# An antibody Fv against an interferon a3-like protein

The target is interferon a3-like from Simochromis diagramma, possibly a single domain of it: MPLQDEDKLAFIVQILEEVAALFEEHRSSAPWEENTVENFLNIVNKQAEELRSCIGSHSYTTQKVQRRTEMYFKRLSNEILKKNGYSAEAWETIRNITKDHLSQCGFLVNSLGNAH

The starting binder is an antibody Fv: VH: EVQLQQSGPELVQPGASVKISCKTSGYGSANALVHWVKQSHGKSLEWIGGILLENGSTSYKQSFKDKATLTVDKSSSTAYMELNSLTSEDSAVYYCATAFREYWGQGTLVTVSA VL: DILLTQSPAILSVSPGERVSFSCRASQSISDALHWFQQRINGSPRLLIEYASSSLSGIPSRFSGSGSGTDFTLTINSVESEDIADYYCQQSYSLEDTFGSGTKLEIK

Modelled complex:
């Protein structure tokens, strides 16, 4: 069953917020310069804030969908980063996975019309 | 759909080496990392190690560091495990699995005969 | 190493009965406990992750509970297709470990 437009936005916002938390959790171990990570986080958090302002006060994903997303990012942090020692190689893998997710978020936002 | 297809069974002599393949297909987090797991007959599962598919970075259980070597061919999305200096204790079914262990290969039986 | 102790080794129940599988960790592992089903000649199948979160496509009769050291997998009404070995696995430490398994038999 396809998501409603506000449900799609709420899902996108959750994804952006989870990506930000993932990079923040152990940012000192990341191979990129601190200001590069900071600029990335500022962009992601600002996008999340702007999209959240477009969502009605009771628009939300179901608790089941929200928990599934939380578990997915918990598994990324544990299985890719932690178990590989927060290596530059593990962070590179996270960056590539994250890039794919953010690209998909851009597609979903475009399908709802001009968000900007 | 994510699938992991392993190479077929191996019958080998003690002291030999064997190389098992695990070809991944489909898209998603399943392509980020491949785990390898051993299951001896009548025994539980034992984690061997894992490999990041994009760059070939590996991690190993300490007891398998001198037994197993994990490699990857990124262009074919195929992970490999080589087991060296085989003994009867290495006779087992060996599985590959995706990063979150949601998908498993069908298993590869390795039999080390005297 | 974190030891996972599964009990009992064998559960024998009638169709439709409720059954519970026990897994005890030698130290606290928070919620980093996962449950697998393995049918005869089959590959392991992940049922429950992080103690209580069911994977997509897993029948609702399967549920998980617990945290810390004591974990339970429950099938609220056993079906014949549930005949299998069940393993717990922890991901709290850098090296995974699995329990020795519990075999489910149908009378």
């Amino acid at each position: 069953m396809p998501l409603q437009d506000e449900d799609k936005l709420a899902f996108i916002v959750q994804i952006l917020e989870e990506v930000a938390a993932l990079f923040e959790e152990h940012r000192s171990s990341a191979p990129w310069e601190e200001n590069t990570v900071e600029n990335f986080l500022n962009i992601v958090n600002k996008q999340a804030e702007e999209l959240r302002s477009c969502i009605g006060s009771h628009s939300y994903t179901t608790q089941k969908v929200q928990r599934r997303t939380e578990m997915y990012f918990k598994r990324l942090s544990n299985e890719i980063l932690k178990k590989n020692g927060y290596s530059a190689e593990a962070w590179e893998t996270i960056r590539n996975i994250t890039k794919d997710h953010l690209s998909q978020c851009g597609f979903l936002v475009n399908s709802l019309g001009n968000a900007h | 759909e994510v699938q992991l297809q392993q190479s077929g069974p191996e019958l080998v002599q003690p002291g030999a080496s064997v190389k098992i393949s695990c070809k991944t297909s489909g898209y998603g987090s399943a392509n980020a990392l491949v785990h390898w797991v051993k299951q001896s007959h009548g025994k539980s599962l034992e984690w061997i190690g894992g490999i990041l598919l994009e760059n070939g970075s590996t991690s190993y259980k300490q007891s398998f560091k001198d037994k197993a070597t994990l490699t990857v061919d990124k262009s074919s999305s195929t992970a490999y495990m080589e087991l060296n200096s085989l003994t009867s204790e290495d006779s087992a079914v060996y599985y590959c699995a995706t990063a979150f262990r949601e998908y498993w290969g069908q298993g590869t039986l390795v039999t080390v005969s005297a | 190493d974190i030891l996972l102790t599964q009990s009992p080794a064998i559960l024998s129940v009638s169709p439709g009965e409720r059954v519970s599988f026990s897994c005890r960790a030698s130290q606290s592992i928070s919620d980093a406990l996962h449950w697998f089903q393995q049918r005869i000649n089959g590959s392991p199948r992940l049922l429950i992750e992080y103690a209580s979160s069911s994977l997509s496509g897993i029948p609702s009769r399967f549920s998980g509970s617990g945290s810390g050291t004591d974990f339970t997998l429950t099938i609220n009404s056993v079906e014949s297709e549930d005949i299998a070995d069940y393993y717990c696995q922890q991901s709290y430490s850098l090296e995974d470990t699995f329990g020795s398994g519990t075999k489910l038999e149908i009378k």

The site is almost entirely helical and runs from Arg67 to Asp100, mixing charged side chains with residues such as Met71, Tyr72 and Ile80. Binder residues carry the prefix H: (heavy chain) or L: (light chain), target residues have none, and numbering is sequential along each chain.

All structures and outcomes here come from computation, and none has been measured. Each candidate applies one or more swaps to the parent, the best design up to that point.

## CDR-H3

The first candidate changes H:phenylalanine 100 to serine, removing a ring that rests against Tyr72, Arg75, Leu76 and Glu79. Relative to the parent, this makes a far poorer predicted binder. No reliable pose emerges, probably because serine is too small and polar to cover that surface.

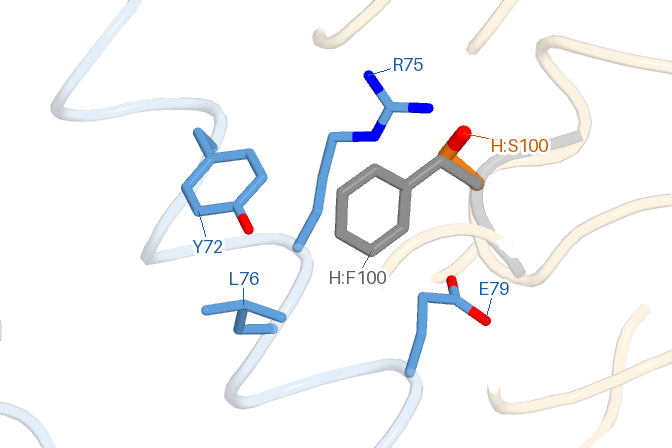
H:phenylalanine 100 to serine, overlaid on the parent's pose beside Tyr72, Arg75, Leu76 and Glu79, with the old side chain gray, the new one orange and the target's residues blue. Throughout, dashed lines are the polar contacts of just the one model drawn; the text counts only contacts that most of the models share.

Next, the same H:phenylalanine 100 goes to tryptophan, together with H:glutamate 102 to tyrosine, which replaces a salt-bridge partner of Arg75. This variant is expected to lose much of its affinity, and its placement is uncertain. The larger ring may not fit, or the lost charge may matter; the two effects cannot be separated.

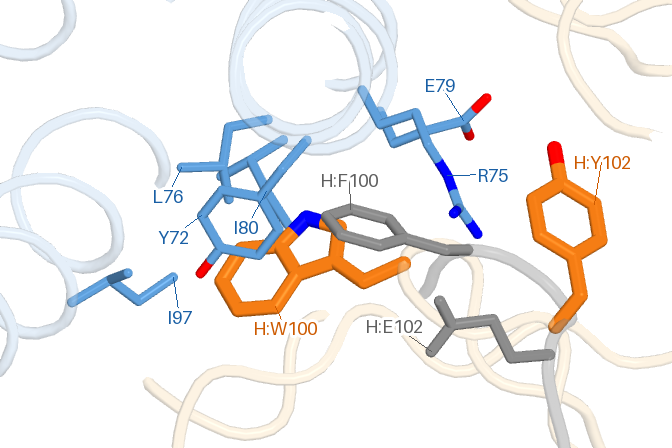
H:phenylalanine 100 to tryptophan and H:glutamate 102 to tyrosine, overlaid on the parent's pose near Tyr72, Arg75, Leu76, Glu79, Ile80 and Ile97.

## CDR-L2 and CDR-H1

In CDR-L2, one candidate takes L:serine 53 to glycine. The serine hydrogen-bonds to Arg67 and lies against Met71. In the model, the swap appears to compromise binding severely, leaving no dependable pose. Glycine gives up both side-chain contacts and may also loosen the loop.

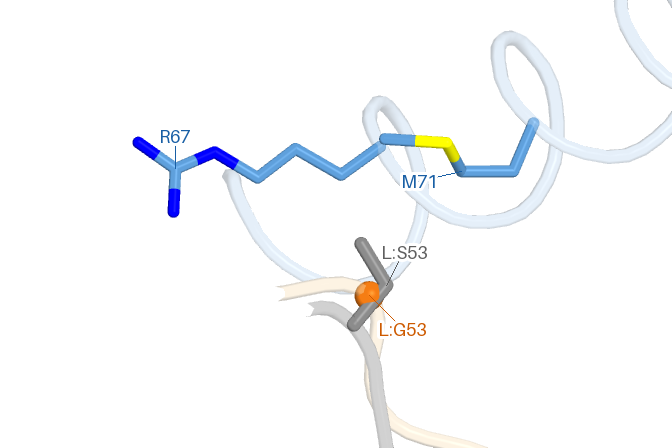
L:serine 53 to glycine, with Arg67 and Met71.

Nearby, L:tyrosine 50 to glutamate replaces a ring that covers Met71, Lys74 and Arg75 and hydrogen-bonds to Asn78. The predicted outcome, compared with the parent, is a loss. The complex is not modelled with confidence, but a charge complementary to Lys74 and Arg75 seems no substitute for broad aromatic packing.

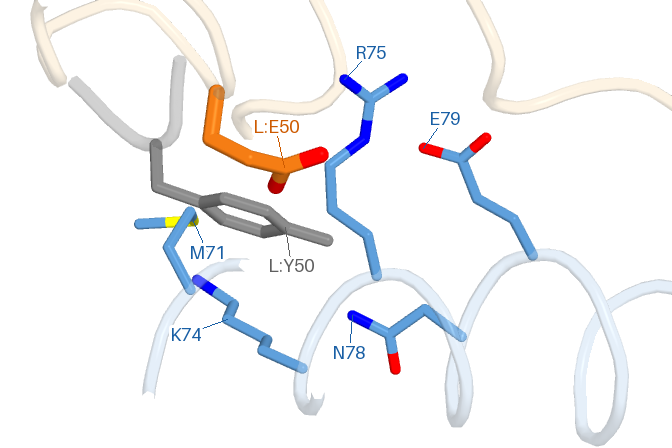
L:tyrosine 50 to glutamate, with Met71, Lys74, Arg75, Asn78 and Glu79.

Another candidate changes that same L:tyrosine 50 to tryptophan and H:leucine 33 to isoleucine. The leucine, in CDR-H1, touches Ile80. The pair makes the binder far inferior to the parent in predicted binding, with no trustworthy pose. Both swaps keep nonpolar bulk but alter its shape, and either could be responsible.

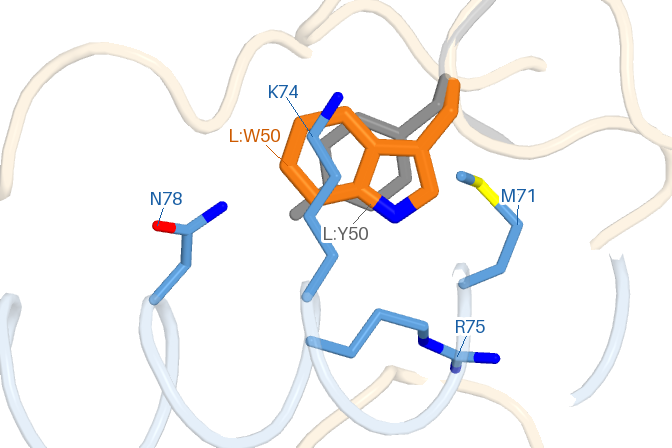
L:tyrosine 50 to tryptophan, overlaid on the parent's pose near Met71, Lys74, Arg75 and Asn78.

A single swap, H:leucine 33 to glutamate, again alters the residue facing Ile80. It yields a much poorer predicted binder than the parent and no settled pose. A carboxylate is plausibly unwelcome against a hydrophobic side chain and near the acidic Glu79.

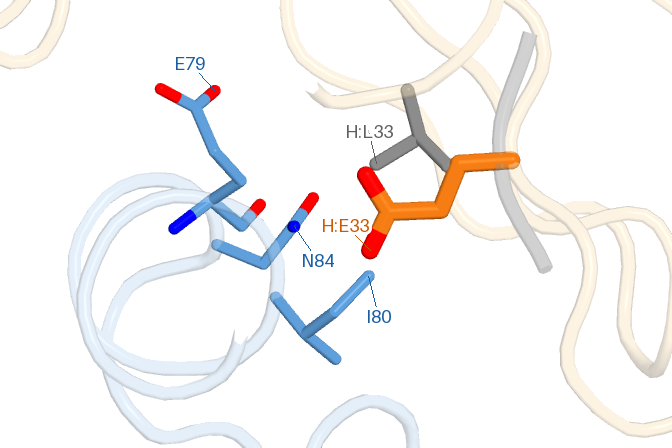
H:leucine 33 to glutamate, overlaid on the parent's pose near Glu79, Ile80 and Asn84.

## CDR-H2, CDR-L3 and CDR-L1

In CDR-H2, H:glutamate 54 to leucine replaces a side chain that hydrogen-bonds to Asn96. The variant is predicted to gain affinity and becomes the parent. The leucine settles against Glu92. Removing a negative charge beside that acid, while adding nonpolar contact, likely outweighs the lost hydrogen bond.

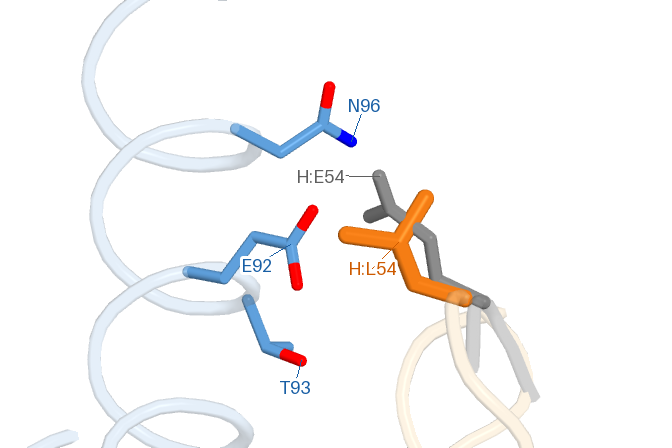
H:glutamate 54 to leucine, with Glu92, Thr93 and Asn96.

In CDR-L3, L:aspartate 96 to asparagine alters a residue that forms a salt bridge with Lys83. The swap appears to compromise modelled binding badly, and no convincing pose remains. Since asparagine is nearly the same size, the charge is probably what counts.

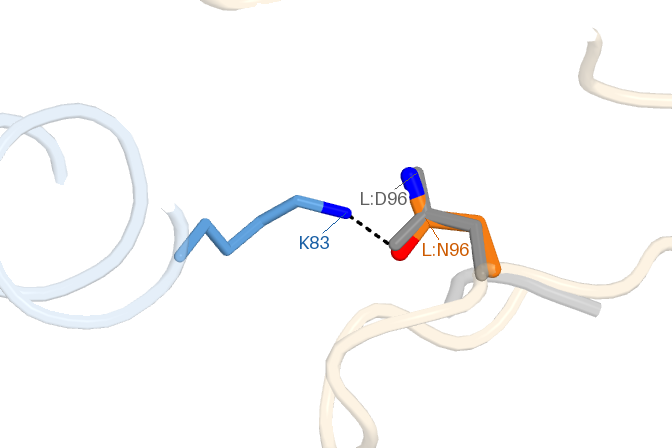
L:aspartate 96 to asparagine, with Lys83.

The next candidate combines L:alanine 32 to leucine with L:leucine 94 to threonine. The alanine, in CDR-L1, has no steady target contact, while the leucine leans on Lys83. The computed outcome against the parent is a gain, and both swaps are carried forward. L:Leu32 now reaches Asn78, and L:Thr94 makes a backbone hydrogen bond with Lys83. Elsewhere, H:Leu54 picks up Asn96 and L:Tyr50 hydrogen-bonds to Glu79, while L:Glu49 stops packing against Arg75 but keeps its salt bridge. The added packing and hydrogen bonds may both help, though neither swap is tested alone.

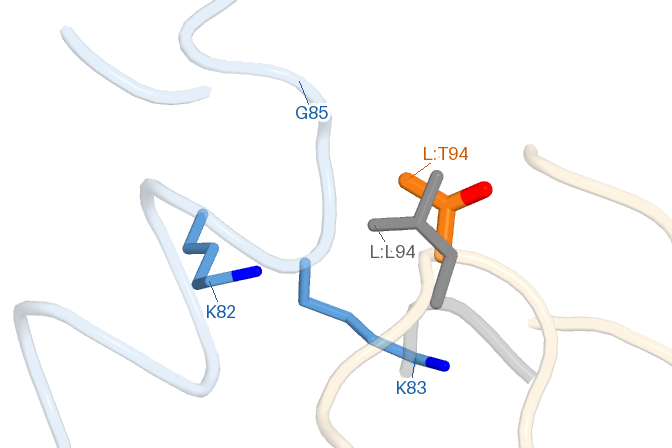
L:leucine 94 to threonine, with Lys82, Lys83 and Gly85.

## Around Arg75, Asn78 and Ile80

One candidate pairs H:leucine 33 to tyrosine with L:leucine 55 to isoleucine. The former leucine contacts Ile80, and the latter only grazes Arg75. Predicted binding is on par with the parent, which stays. H:Tyr33 lies against Lys83 and Asn84 instead, and L:Ile55 makes no lasting contact. H:Leu52 gains Thr93, but H:Glu102 loses its salt bridge to Arg75, so gains and losses may cancel.

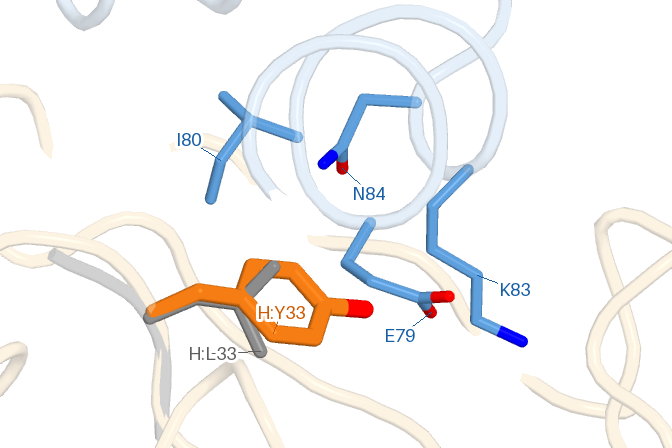
H:leucine 33 to tyrosine, with Glu79, Ile80, Lys83 and Asn84.

In the framework, L:glutamate 49 to tyrosine replaces a residue that touches Met71 and forms a salt bridge with Arg75. The result is a roughly equivalent predicted binder, and the swap is not kept. The ring covers both Met71 and Arg75, while H:Phe100 gains a backbone hydrogen bond with Arg75 and H:Glu102 packs against that arginine. These contacts seem to make up for the missing ion pair.

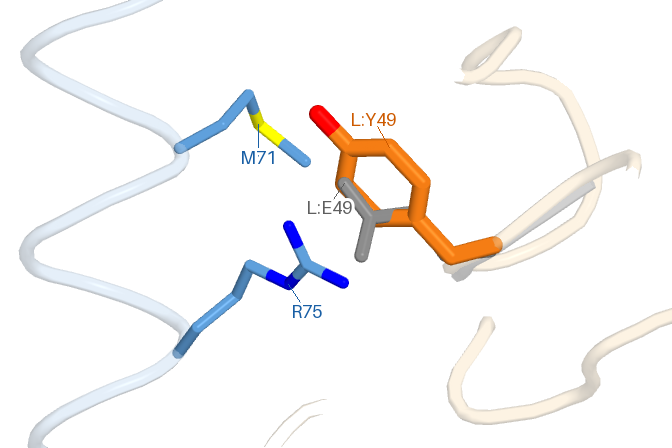
L:glutamate 49 to tyrosine, with Met71 and Arg75.

Next come L:leucine 32 to tyrosine and L:serine 53 to lysine together. The leucine rests on Asn78, and in this parent the serine only brushes Arg67 and Met71. The variant is expected to lose affinity. L:Tyr32 still contacts Asn78, and L:Lys53 packs against Met71 but brings a positive charge close to Arg67. The hydrogen bonds from L:Tyr50 and L:Ser91 shift from Glu79 to Asn78. Repulsion or that rearrangement could explain the loss, and neither swap can be singled out.

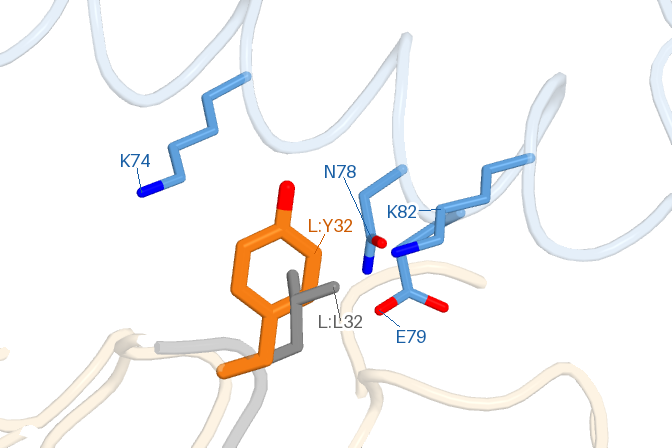
L:leucine 32 to tyrosine, with Lys74, Asn78, Glu79 and Lys82.

Back in CDR-H3, H:glutamate 102 to aspartate shortens a salt-bridge partner of Arg75. The swap appears neutral in the model, so the parent stands. The bridge survives, suggesting that the arginine can reach an acid of either length.

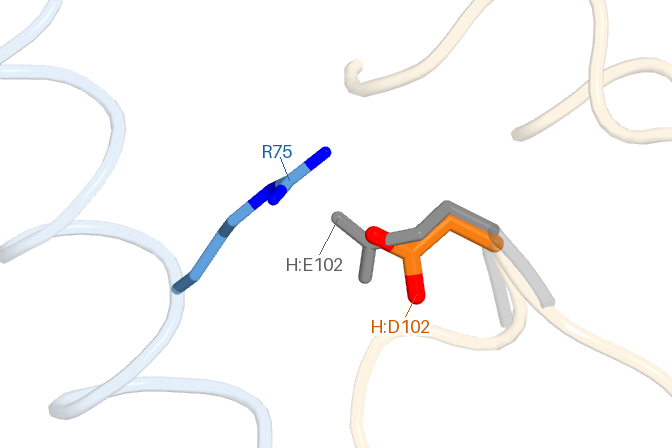
H:glutamate 102 to aspartate, with Arg75.

## Lys74, Lys83 and Asp100

A further candidate changes L:aspartate 31 to glutamate and L:aspartate 96 to arginine. The aspartates form salt bridges with Lys74 and Lys83, respectively. Compared with the parent, the predicted outcome is a large loss, without a credible pose. A positive charge facing Lys83 is the likelier cause, given the asparagine result there, but the longer acid at L:31 may contribute.

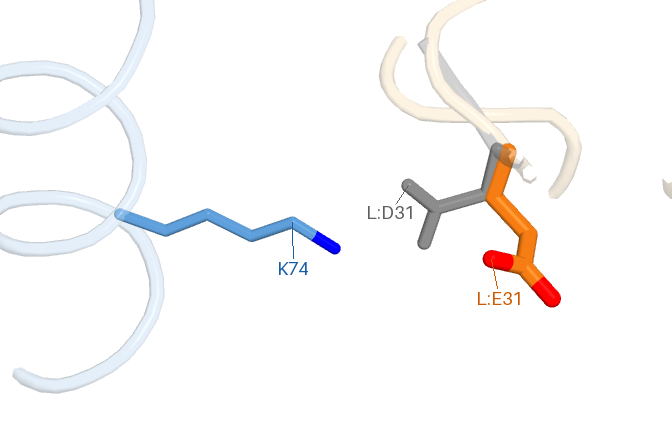
L:aspartate 31 to glutamate, overlaid on the parent's pose near Lys74.

In CDR-H1, H:tyrosine 27 to phenylalanine removes a hydroxyl. The tyrosine hydrogen-bonds to Asp100 in the starting design but hardly reaches it in this parent. The candidate is predicted to be on par with the parent and is not adopted. The phenylalanine has no steady contact, and H:Ser29 loses its hydrogen bond and packing with Tyr72. This edge of the interface seems to contribute little.

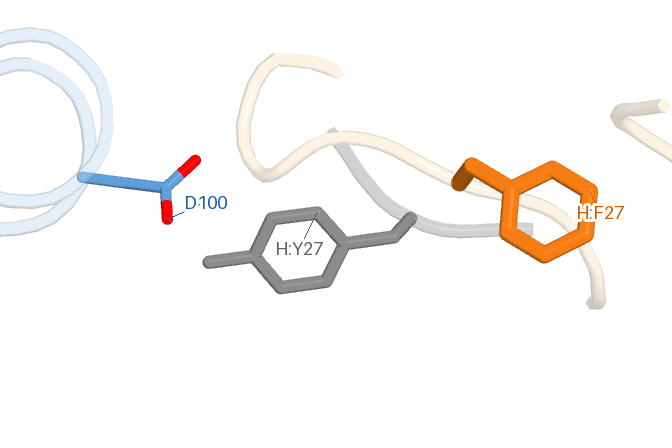
H:tyrosine 27 to phenylalanine, with Asp100.

## What the target wants

The best design carries H:glutamate 54 to leucine, L:alanine 32 to leucine and L:leucine 94 to threonine. Its interface is modelled with confidence, and its predicted binding is far better than that of the starting Fv.

Its sequence is: VH: EVQLQQSGPELVQPGASVKISCKTSGYGSANALVHWVKQSHGKSLEWIGGILLLNGSTSYKQSFKDKATLTVDKSSSTAYMELNSLTSEDSAVYYCATAFREYWGQGTLVTVSA VL: DILLTQSPAILSVSPGERVSFSCRASQSISDLLHWFQQRINGSPRLLIEYASSSLSGIPSRFSGSGSGTDFTLTINSVESEDIADYYCQQSYSTEDTFGSGTKLEIK

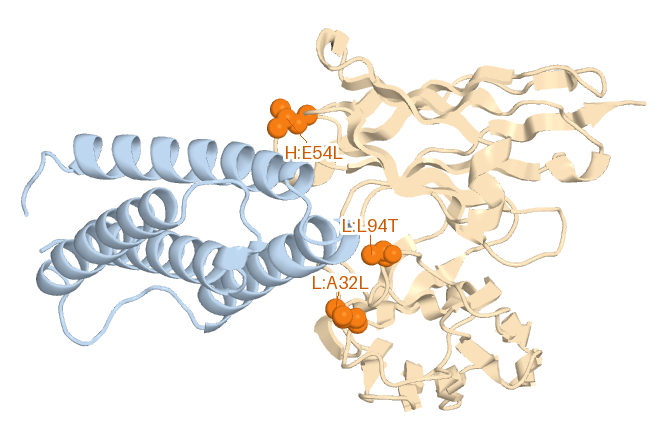
The whole final complex, with the target pale blue, the binder pale orange and the side chains that differ from the start as orange spheres.

The predictions favor two aromatic anchors along the stretch from Met71 to Glu79: phenylalanine at H:100 and tyrosine at L:50. They also favor aspartate at L:96 facing Lys83 and serine at L:53. The other modelled salt bridges join L:Asp31 to Lys74, H:Arg101 to Glu79, and both H:Glu102 and L:Glu49 to Arg75. That arginine is comparatively forgiving, accepting aspartate at H:102 or tyrosine at L:49.

Leucine is preferred to glutamate at H:54 beside Glu92, and leucine at L:32 with threonine at L:94 is favored as a pair. Position H:33 suits leucine and tolerates tyrosine, at least alongside L:Ile55.

The predictions argue against serine at H:100, glycine at L:53, glutamate at H:33 or L:50, and removing the negative charge at L:96. Tryptophan at either anchor and lysine near Arg67 also look risky, although each is seen only alongside another swap.